Side-chain changes in a nanobody against ribosomal protein uL18

The target was the bacterial large ribosomal subunit protein uL18: MDKNKKLQSKRLRRRRHVRNKLRGSADQPRLCIQRTLKHFACQVVDDQAGKTLLSASTRDKTVRDQVKAGGNCDAAALVGKLVAEKAAEAGVKTVKLDRGHNKYHGRVKAFADAAREAGLQF

The starting nanobody, numbered sequentially rather than by an antibody scheme, was: QLQLVESGGGLVQAGGSMRLSCAASRNIRIYPLGWHRQAPGKQRELVAKIIAGGTDYADSVKGRFTISRDNTKNTVYLQMNSLKVEDTAVYYCAAFSLLYYRYYWGQGTQVTVSS

Predicted structure:
């Protein structure tokens, strides 16, 4: 295996390892996030069943009607409250947070802090 | 089911101060929280709200009223200073369910500001 193929194989192995650690199940689904300049979204995913159990975003009317803009920390925190309320109703208590490439500060931190404060465990 | 119970209302002179309390039966951290009021013959209006990360006020009360909460007591407060006769209303504590897109309301507490 040449040097370039070894590097590519190492990157793929590390990526699979991270994915395996974050795989969601019905008992502990994966909470993943997506953020853009103007919006913040999350899903609670059962990777074993291959389905999304819950979702929330700043595009939801209930969140959009509570804030003036979707791209700030207040809006992200409301998404955290919304997904936590949905999780409580659905009996989902514990999740694995999948930040993807997002760092734990700003909107991501505001989202996570609000979700934890509302009772979601991760 | 979430229950909200207001207290602290009554009669106060113009220029005076009053603090309203709202006790919740369950964890209030889940909900956006607020105070609304309804004067005789008028529609209920937002006075103050706590959004996760901040507070917001109606223009008519900004600088005079302060909303706060004590999560350990599951209680929301409205501190009202420099009261005016036009602040006379029934004041309602509110919690907003983001999931169901609806309010949970208390029964209200009367605030009467005399000149």
């Amino acid at each position: 295996m040449d040097k370039n193929k070894k590097l590519q194989s190492k990157r793929l192995r590390r990526r699979r390892h991270v994915r395996n650690k974050l795989r969601g199940s019905a008992d502990q689904p994966r909470l993943c996030i997506q953020r853009t300049l103007k919006h913040f979204a999350c899903q609670v995913v059962d990777d074993q069943a291959g389905k999304t159990l819950l979702s929330a975003s700043t595009r939801d009317k209930t969140v959009r009607d509570q804030v003036k803009a979707g791209g700030n920390c207040d809006a992200a925190a409301l998404v955290g409250k919304l997904v936590a309320e949905k999780a409580a109703e659905a009996g989902v208590k514990t999740v694995k947070l999948d930040r993807g490439h997002n760092k734990y500060h700003g909107r991501v931190k505001a989202f996570a802090d609000a979700a934890r404060e509302a009772g979601l465990q991760f | 089911q979430l229950q909200l119970v207001e207290s602290g209302g009554g009669l106060v002179q113009a220029g005076g101060s009053m603090r309203l309390s709202c006790a919740a039966s369950r964890n209030i951290r889940i909900y956006p929280l607020g105070w609304h009021r309804q004067a005789p013959g008028k529609q209920r209006e937002l006075v103050a709200k706590i959004i996760a990360g901040g507070t917001d006020y109606a223009d008519s009360v900004k600088g005079r009223f302060t909303i706060s909460r004590d999560n350990t007591k599951n209680t929301v407060y409205l501190q009202m200073n420099s009261l005016k006769v036009e602040d006379t209303a029934v004041y309602y504590c509110a919690a907003f369910s983001l999931l169901y897109y609806r309010y949970y309301w208390g029964q209200g507490t009367q605030v009467t500001v005399s000149s």

All structures and binding outcomes described here were predicted by computation, and none was measured.

The first candidate carried R29H in the binder's CDR1, and predicted binding to the target rose. Arg29 had used its backbone to hydrogen-bond to target Lys81, and had rested against target Glu117 while bonding to that residue's backbone. His29 kept the Lys81 bond and the packing but gave up the bond to Glu117, and binder Ala52 lost touch with Lys81. The contacts alone did not explain the gain. This candidate became the working design.

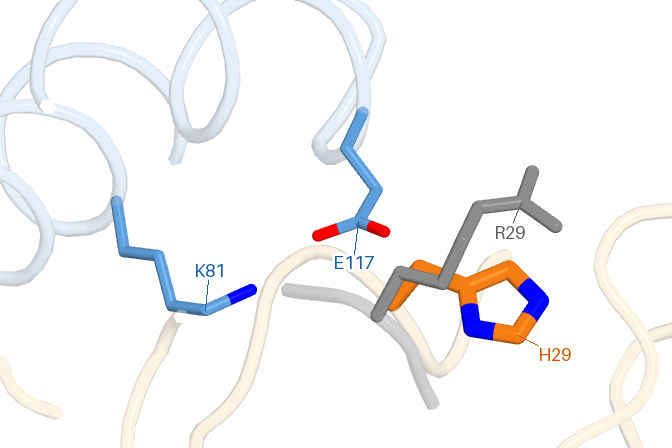
The R29H site, with the old side chain in gray, the new one in orange, and target Lys81 and Glu117 in blue. Throughout, dashed lines are the polar contacts of just the one model drawn; a bond that most other predictions lack is treated as absent in the text.

With Y100R in CDR3, the modelled grip on the target was no tighter or looser than before. Tyr100 had hydrogen-bonded to target Glu89 and lain against it, whereas Arg100 formed a salt bridge with it. Binder His29 also lost its packing against target Glu117. The charge pair apparently only made up for what was lost, and Tyr100 was retained.

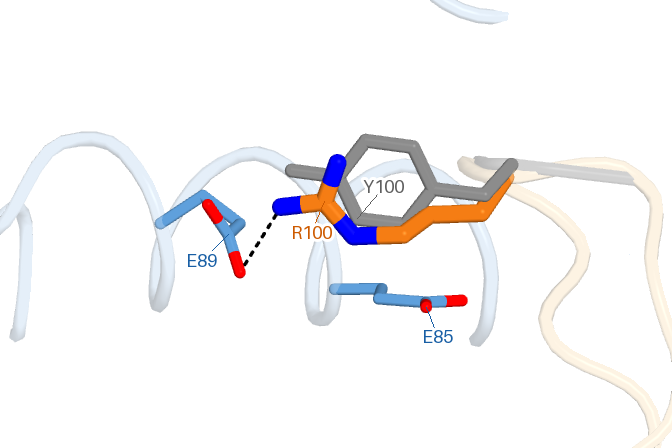
Y100R beside target Glu85 and Glu89.

L98H, also in CDR3, was predicted to disfavor complex formation strongly. Leu98 had nestled against target Thr62, Lys81 and Leu82 while its backbone hydrogen-bonded to target Thr62 and Glu85. With histidine, the binder could not be placed reliably on the target. A flat, polar ring was probably a poor substitute for leucine's branched hydrocarbon between these helices, and the mutation was dropped.

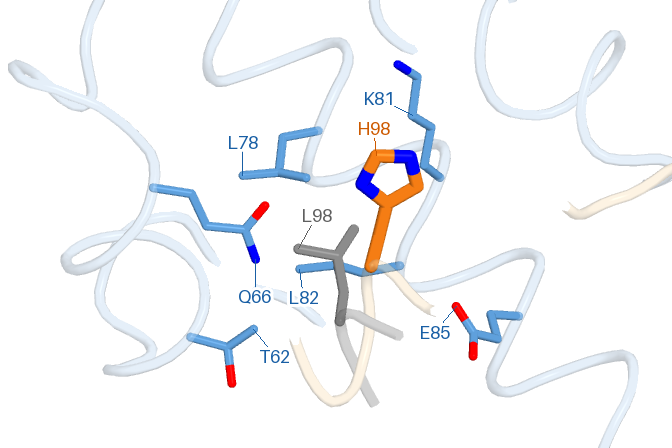
L98H among target Thr62, Lys81, Leu82 and Glu85.

Computed binding after L98P deteriorated sharply, and no dependable model of the complex emerged. Proline has no backbone amide hydrogen and reaches less far than leucine, so it may have compromised both the backbone bonding to target Thr62 and Glu85 and the packing against target Leu82. Leu98 stayed.

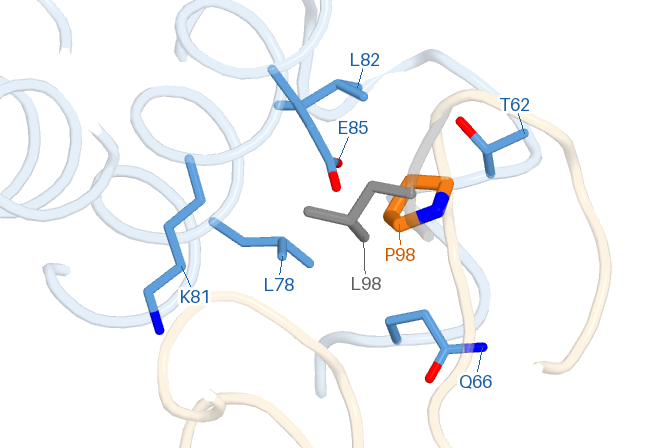
L98P with target Thr62, Lys81, Leu82 and Glu85.

When I30P was tried in CDR1, predicted binding dropped steeply. Ile30 had leaned on target Glu85 and Ala118, but the proline variant's position on the target was uncertain. Proline's ring may have distorted the loop next to binder His29, whose backbone bonded to target Lys81. The working design kept Ile30.

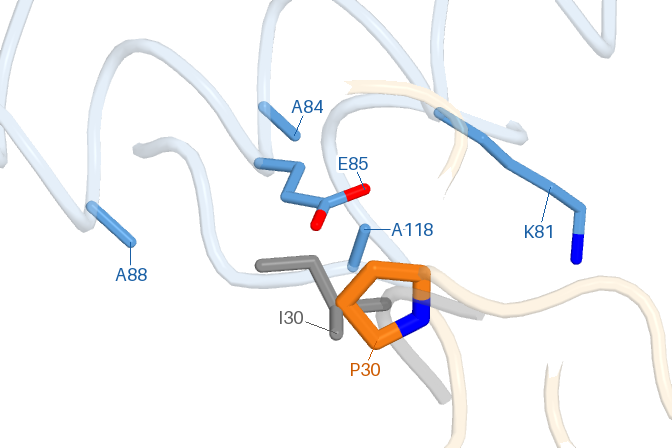
I30P near target Lys81, Glu85 and Ala118.

The L98I variant's expected grip was far looser than that of the working design, and it was set aside. No trustworthy binding arrangement was found. Isoleucine matches leucine in size and nonpolar character but branches closer to the backbone, which suggested that the site formed by target Thr62, Lys81 and Leu82 demanded a particular shape as well as hydrophobicity.

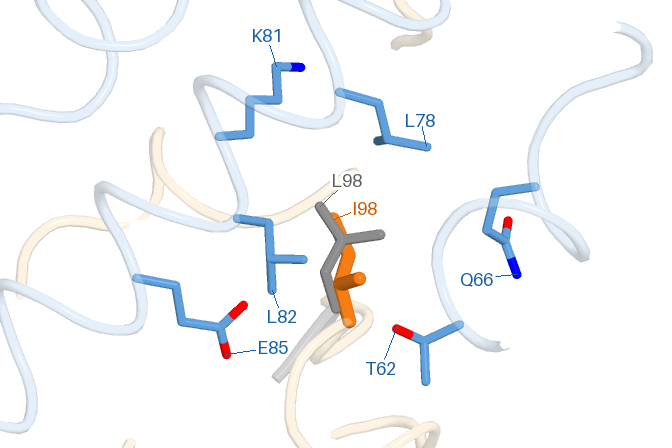
L98I among target Thr62, Leu78, Lys81 and Leu82.

G53R, in CDR2, was predicted to favor complex formation. Gly53 had made no consistent contact, whereas Arg53 formed a backbone hydrogen bond to target Asp74 and a salt bridge to target Glu117. Other binder residues engaged as well: Asn27 bonded to the backbone of Glu117, Ile51 settled against target Leu78, and the Gly54 backbone bonded to Asp74. Replacing a flexible glycine may have steadied the loop against this acidic patch. The mutation joined R29H in the working design.

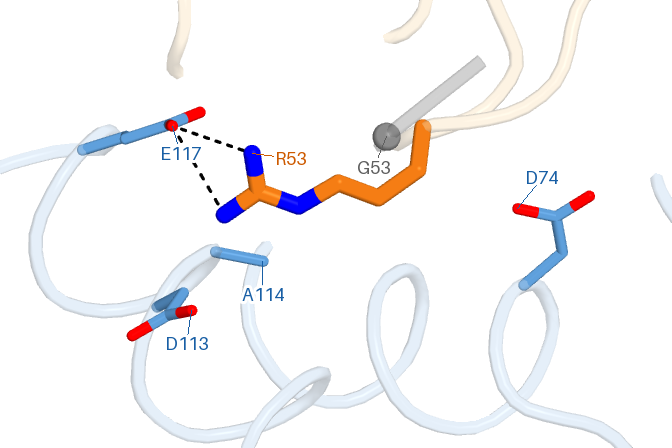
G53R with target Asp74, Asp113, Ala114 and Glu117.

After N27Q in CDR1, modelled binding deteriorated. Asn27 had hydrogen-bonded to the backbone of target Glu117, but Gln27, with the same amide one carbon farther out, found no lasting partner. Binder His29 took up a bond to that backbone, and binder Pro32 and Lys49 reached target Gln66, while binder Arg69 was no longer near the like charge of target Lys81. However, binder Ile30 left target Glu85 and binder Arg53 lost its salt bridge. The longer side chain seemed to shift the interface at a net cost, so Asn27 remained.

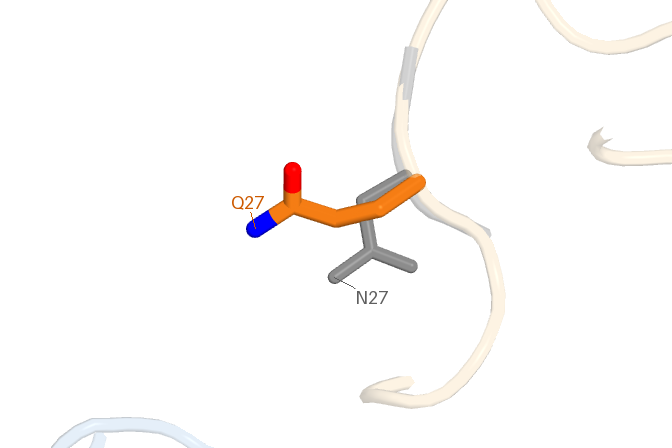
N27Q, with the old binder laid onto the new pose and no target residue close enough to be drawn.

The next candidate carried L98Y, and predicted binding fell a long way. The complex was too uncertain for new contacts to be read. Tyrosine's large, rigid ring probably could not fit where leucine had met target Thr62, Lys81 and Leu82, and it was not kept.

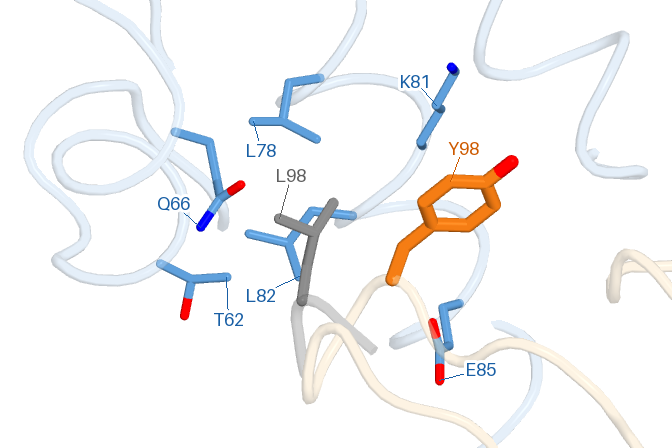
L98Y among target Thr62, Gln66, Lys81 and Leu82.

With G54R in CDR2, the computed grip was about as tight as before. Arg54 replaced glycine's backbone hydrogen bond to target Asp74 with a salt bridge to the same residue. Meanwhile, binder Arg53 lost both its bond to Asp74 and its salt bridge to target Glu117. The gain and the losses appeared to cancel, and the working design was unchanged.

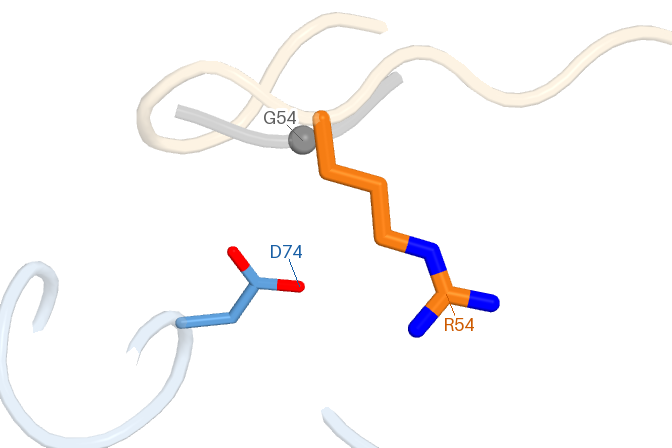
G54R beside target Asp74.

S97G, in CDR3, was expected to weigh heavily against complex formation. Ser97 had hydrogen-bonded to target Glu85, the same glutamate that engaged the backbones of binder Leu98 and Leu99. The glycine variant had no well-defined placement and was discarded. Removing the hydroxyl and loosening the backbone may together have undone this network.

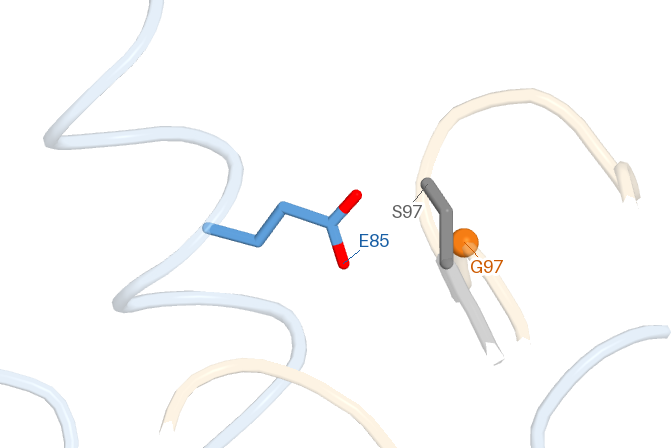
S97G beside target Glu85.

Predicted binding after L98R deteriorated severely, leaving no reliable structure to inspect. Arginine would have brought a long, positively charged side chain to a place where leucine had packed against target Leu82 and the likewise positive Lys81. Both size and charge plausibly counted against it, and leucine was retained.

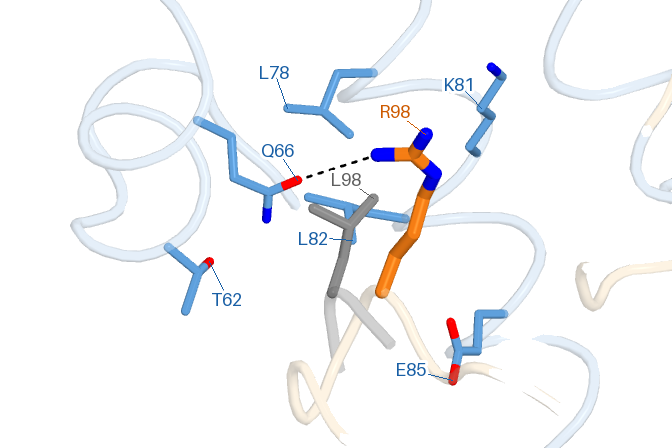
L98R among target Thr62, Lys81, Leu82 and Glu85.

When S97Y was tried, modelled binding dropped greatly, and the binder's orientation could not be settled. Tyrosine has a hydroxyl, but holds it much farther from the backbone than serine does. Taken with the glycine result, this suggested that bonding to target Glu85 called for a short polar side chain. Ser97 stayed in the working design.

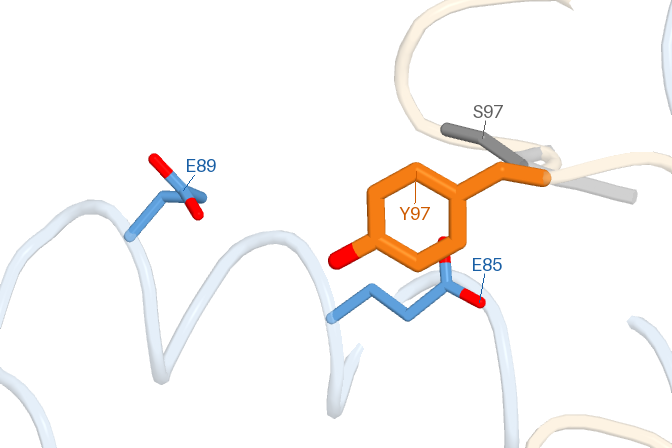
S97Y with target Glu85 and Glu89.

The I30A variant's predicted grip was neither tighter nor looser than before. Ala30 still touched target Ala118 but no longer reached target Glu85, and binder Arg53 lost its backbone bond to target Asp74. Isoleucine's bulk thus seemed dispensable, which pointed to backbone geometry as the trouble with proline at this position. The mutation was not carried forward.

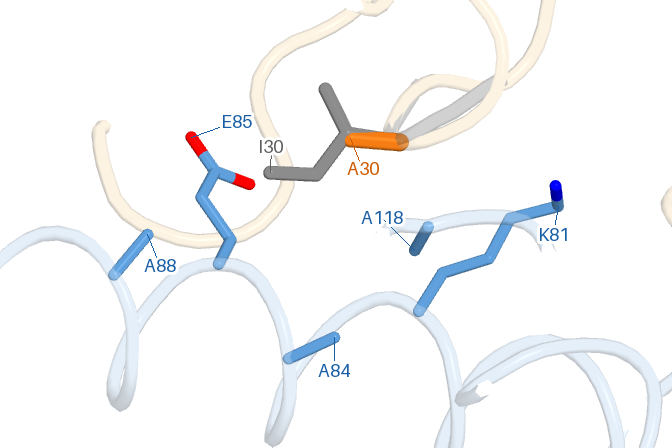
I30A near target Lys81, Glu85 and Ala118.

R53H was predicted to leave complex formation essentially unaffected. His53 only grazed target Asp74, lacking arginine's backbone bond there and its salt bridge to target Glu117, while binder Lys49 gained a hydrogen bond to the backbone of target Gln66. That bond may have compensated, or having a side chain in place of glycine may have mattered more than its charge. Arg53 was kept.

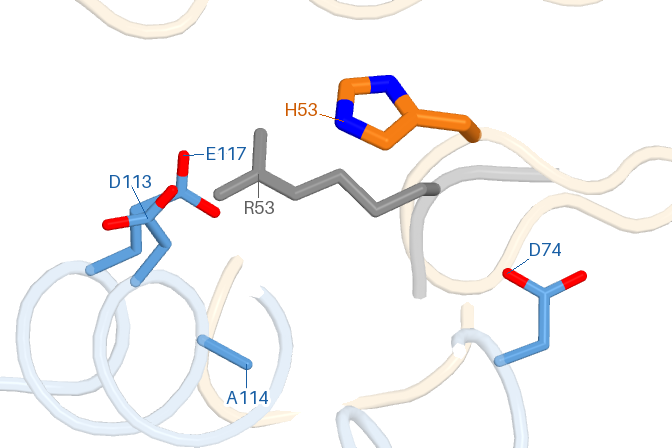
R53H with target Asp74, Asp113, Ala114 and Glu117.

Computed binding after G54S improved. Ser54 preserved glycine's backbone hydrogen bond to target Asp74 and added one from its hydroxyl. The gain came even though binder Arg53 and the framework residue Arg69 both lost their salt bridges to target Glu117. Arginine at position 54 had merely exchanged contacts with Asp74, so serine's advantage probably lay in supplementing the existing bond. G54S entered the working design.

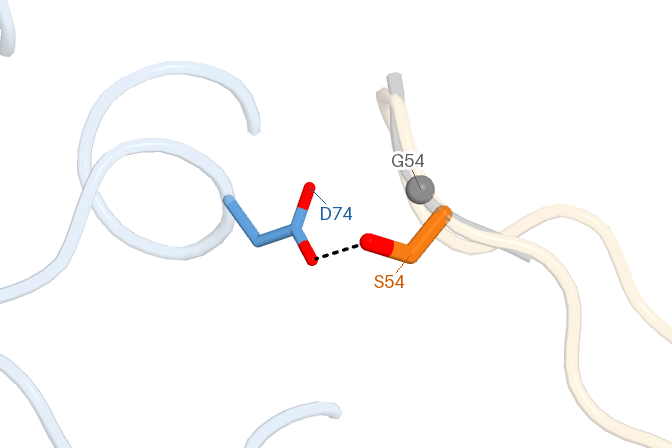
G54S beside target Asp74.

With L98S, predicted binding dropped sharply. Leu98 had been packing against target Thr62, Leu78, Lys81 and Leu82, with backbone bonds to Thr62 and Glu85. Ser98 engaged only Thr62, touching it and bonding to its backbone. The losses spread to the binder's other loops: His29 and Ser54 lost their backbone bonds to target Lys81 and Asp74, respectively, and Ile30 parted from Glu85. Leucine therefore appeared to seat the whole binder, and it was retained.

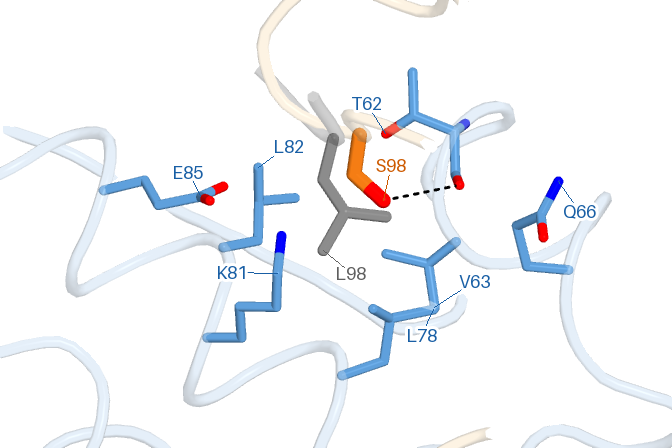
L98S among target Thr62, Leu78, Lys81, Leu82 and Glu85.

The best design of the series combined R29H, G53R and G54S, and was predicted to bind far better than the starting nanobody, with a confidently modelled interface. Its sequence was: QLQLVESGGGLVQAGGSMRLSCAASRNIHIYPLGWHRQAPGKQRELVAKIIARSTDYADSVKGRFTISRDNTKNTVYLQMNSLKVEDTAVYYCAAFSLLYYRYYWGQGTQVTVSS

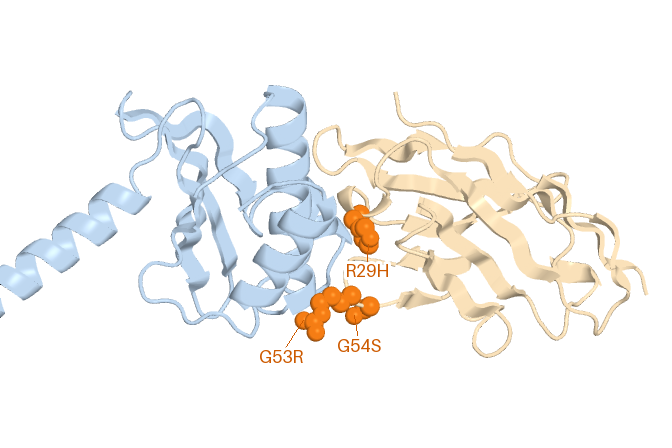
The whole final complex, with the target in pale blue, the binder in pale orange, and the side chains changed by R29H, G53R and G54S as orange spheres.

Against this target, the predictions favored a binder anchored by CDR3. Position 98 needed leucine's shape against target Thr62, Leu78, Lys81 and Leu82, and position 97 did best with serine's short hydroxyl side chain bonded to target Glu85. Binder Phe96, Leu99 and Tyr101 extended this surface but were never varied, while either tyrosine or arginine at position 100 served target Glu89.

In CDR2, the predictions favored serine at 54 for hydrogen bonding to target Asp74, and arginine or histidine over glycine at 53. In CDR1, they preferred asparagine at 27 and histidine at 29 beside target Glu117, and accepted nonpolar isoleucine or alanine at 30. Salt bridges were an unreliable guide to predicted binding. The changes to avoid were every tested replacement of Leu98, even isoleucine, along with glycine or tyrosine at 97, proline at 30 and, less severely, the longer amide of glutamine at 27.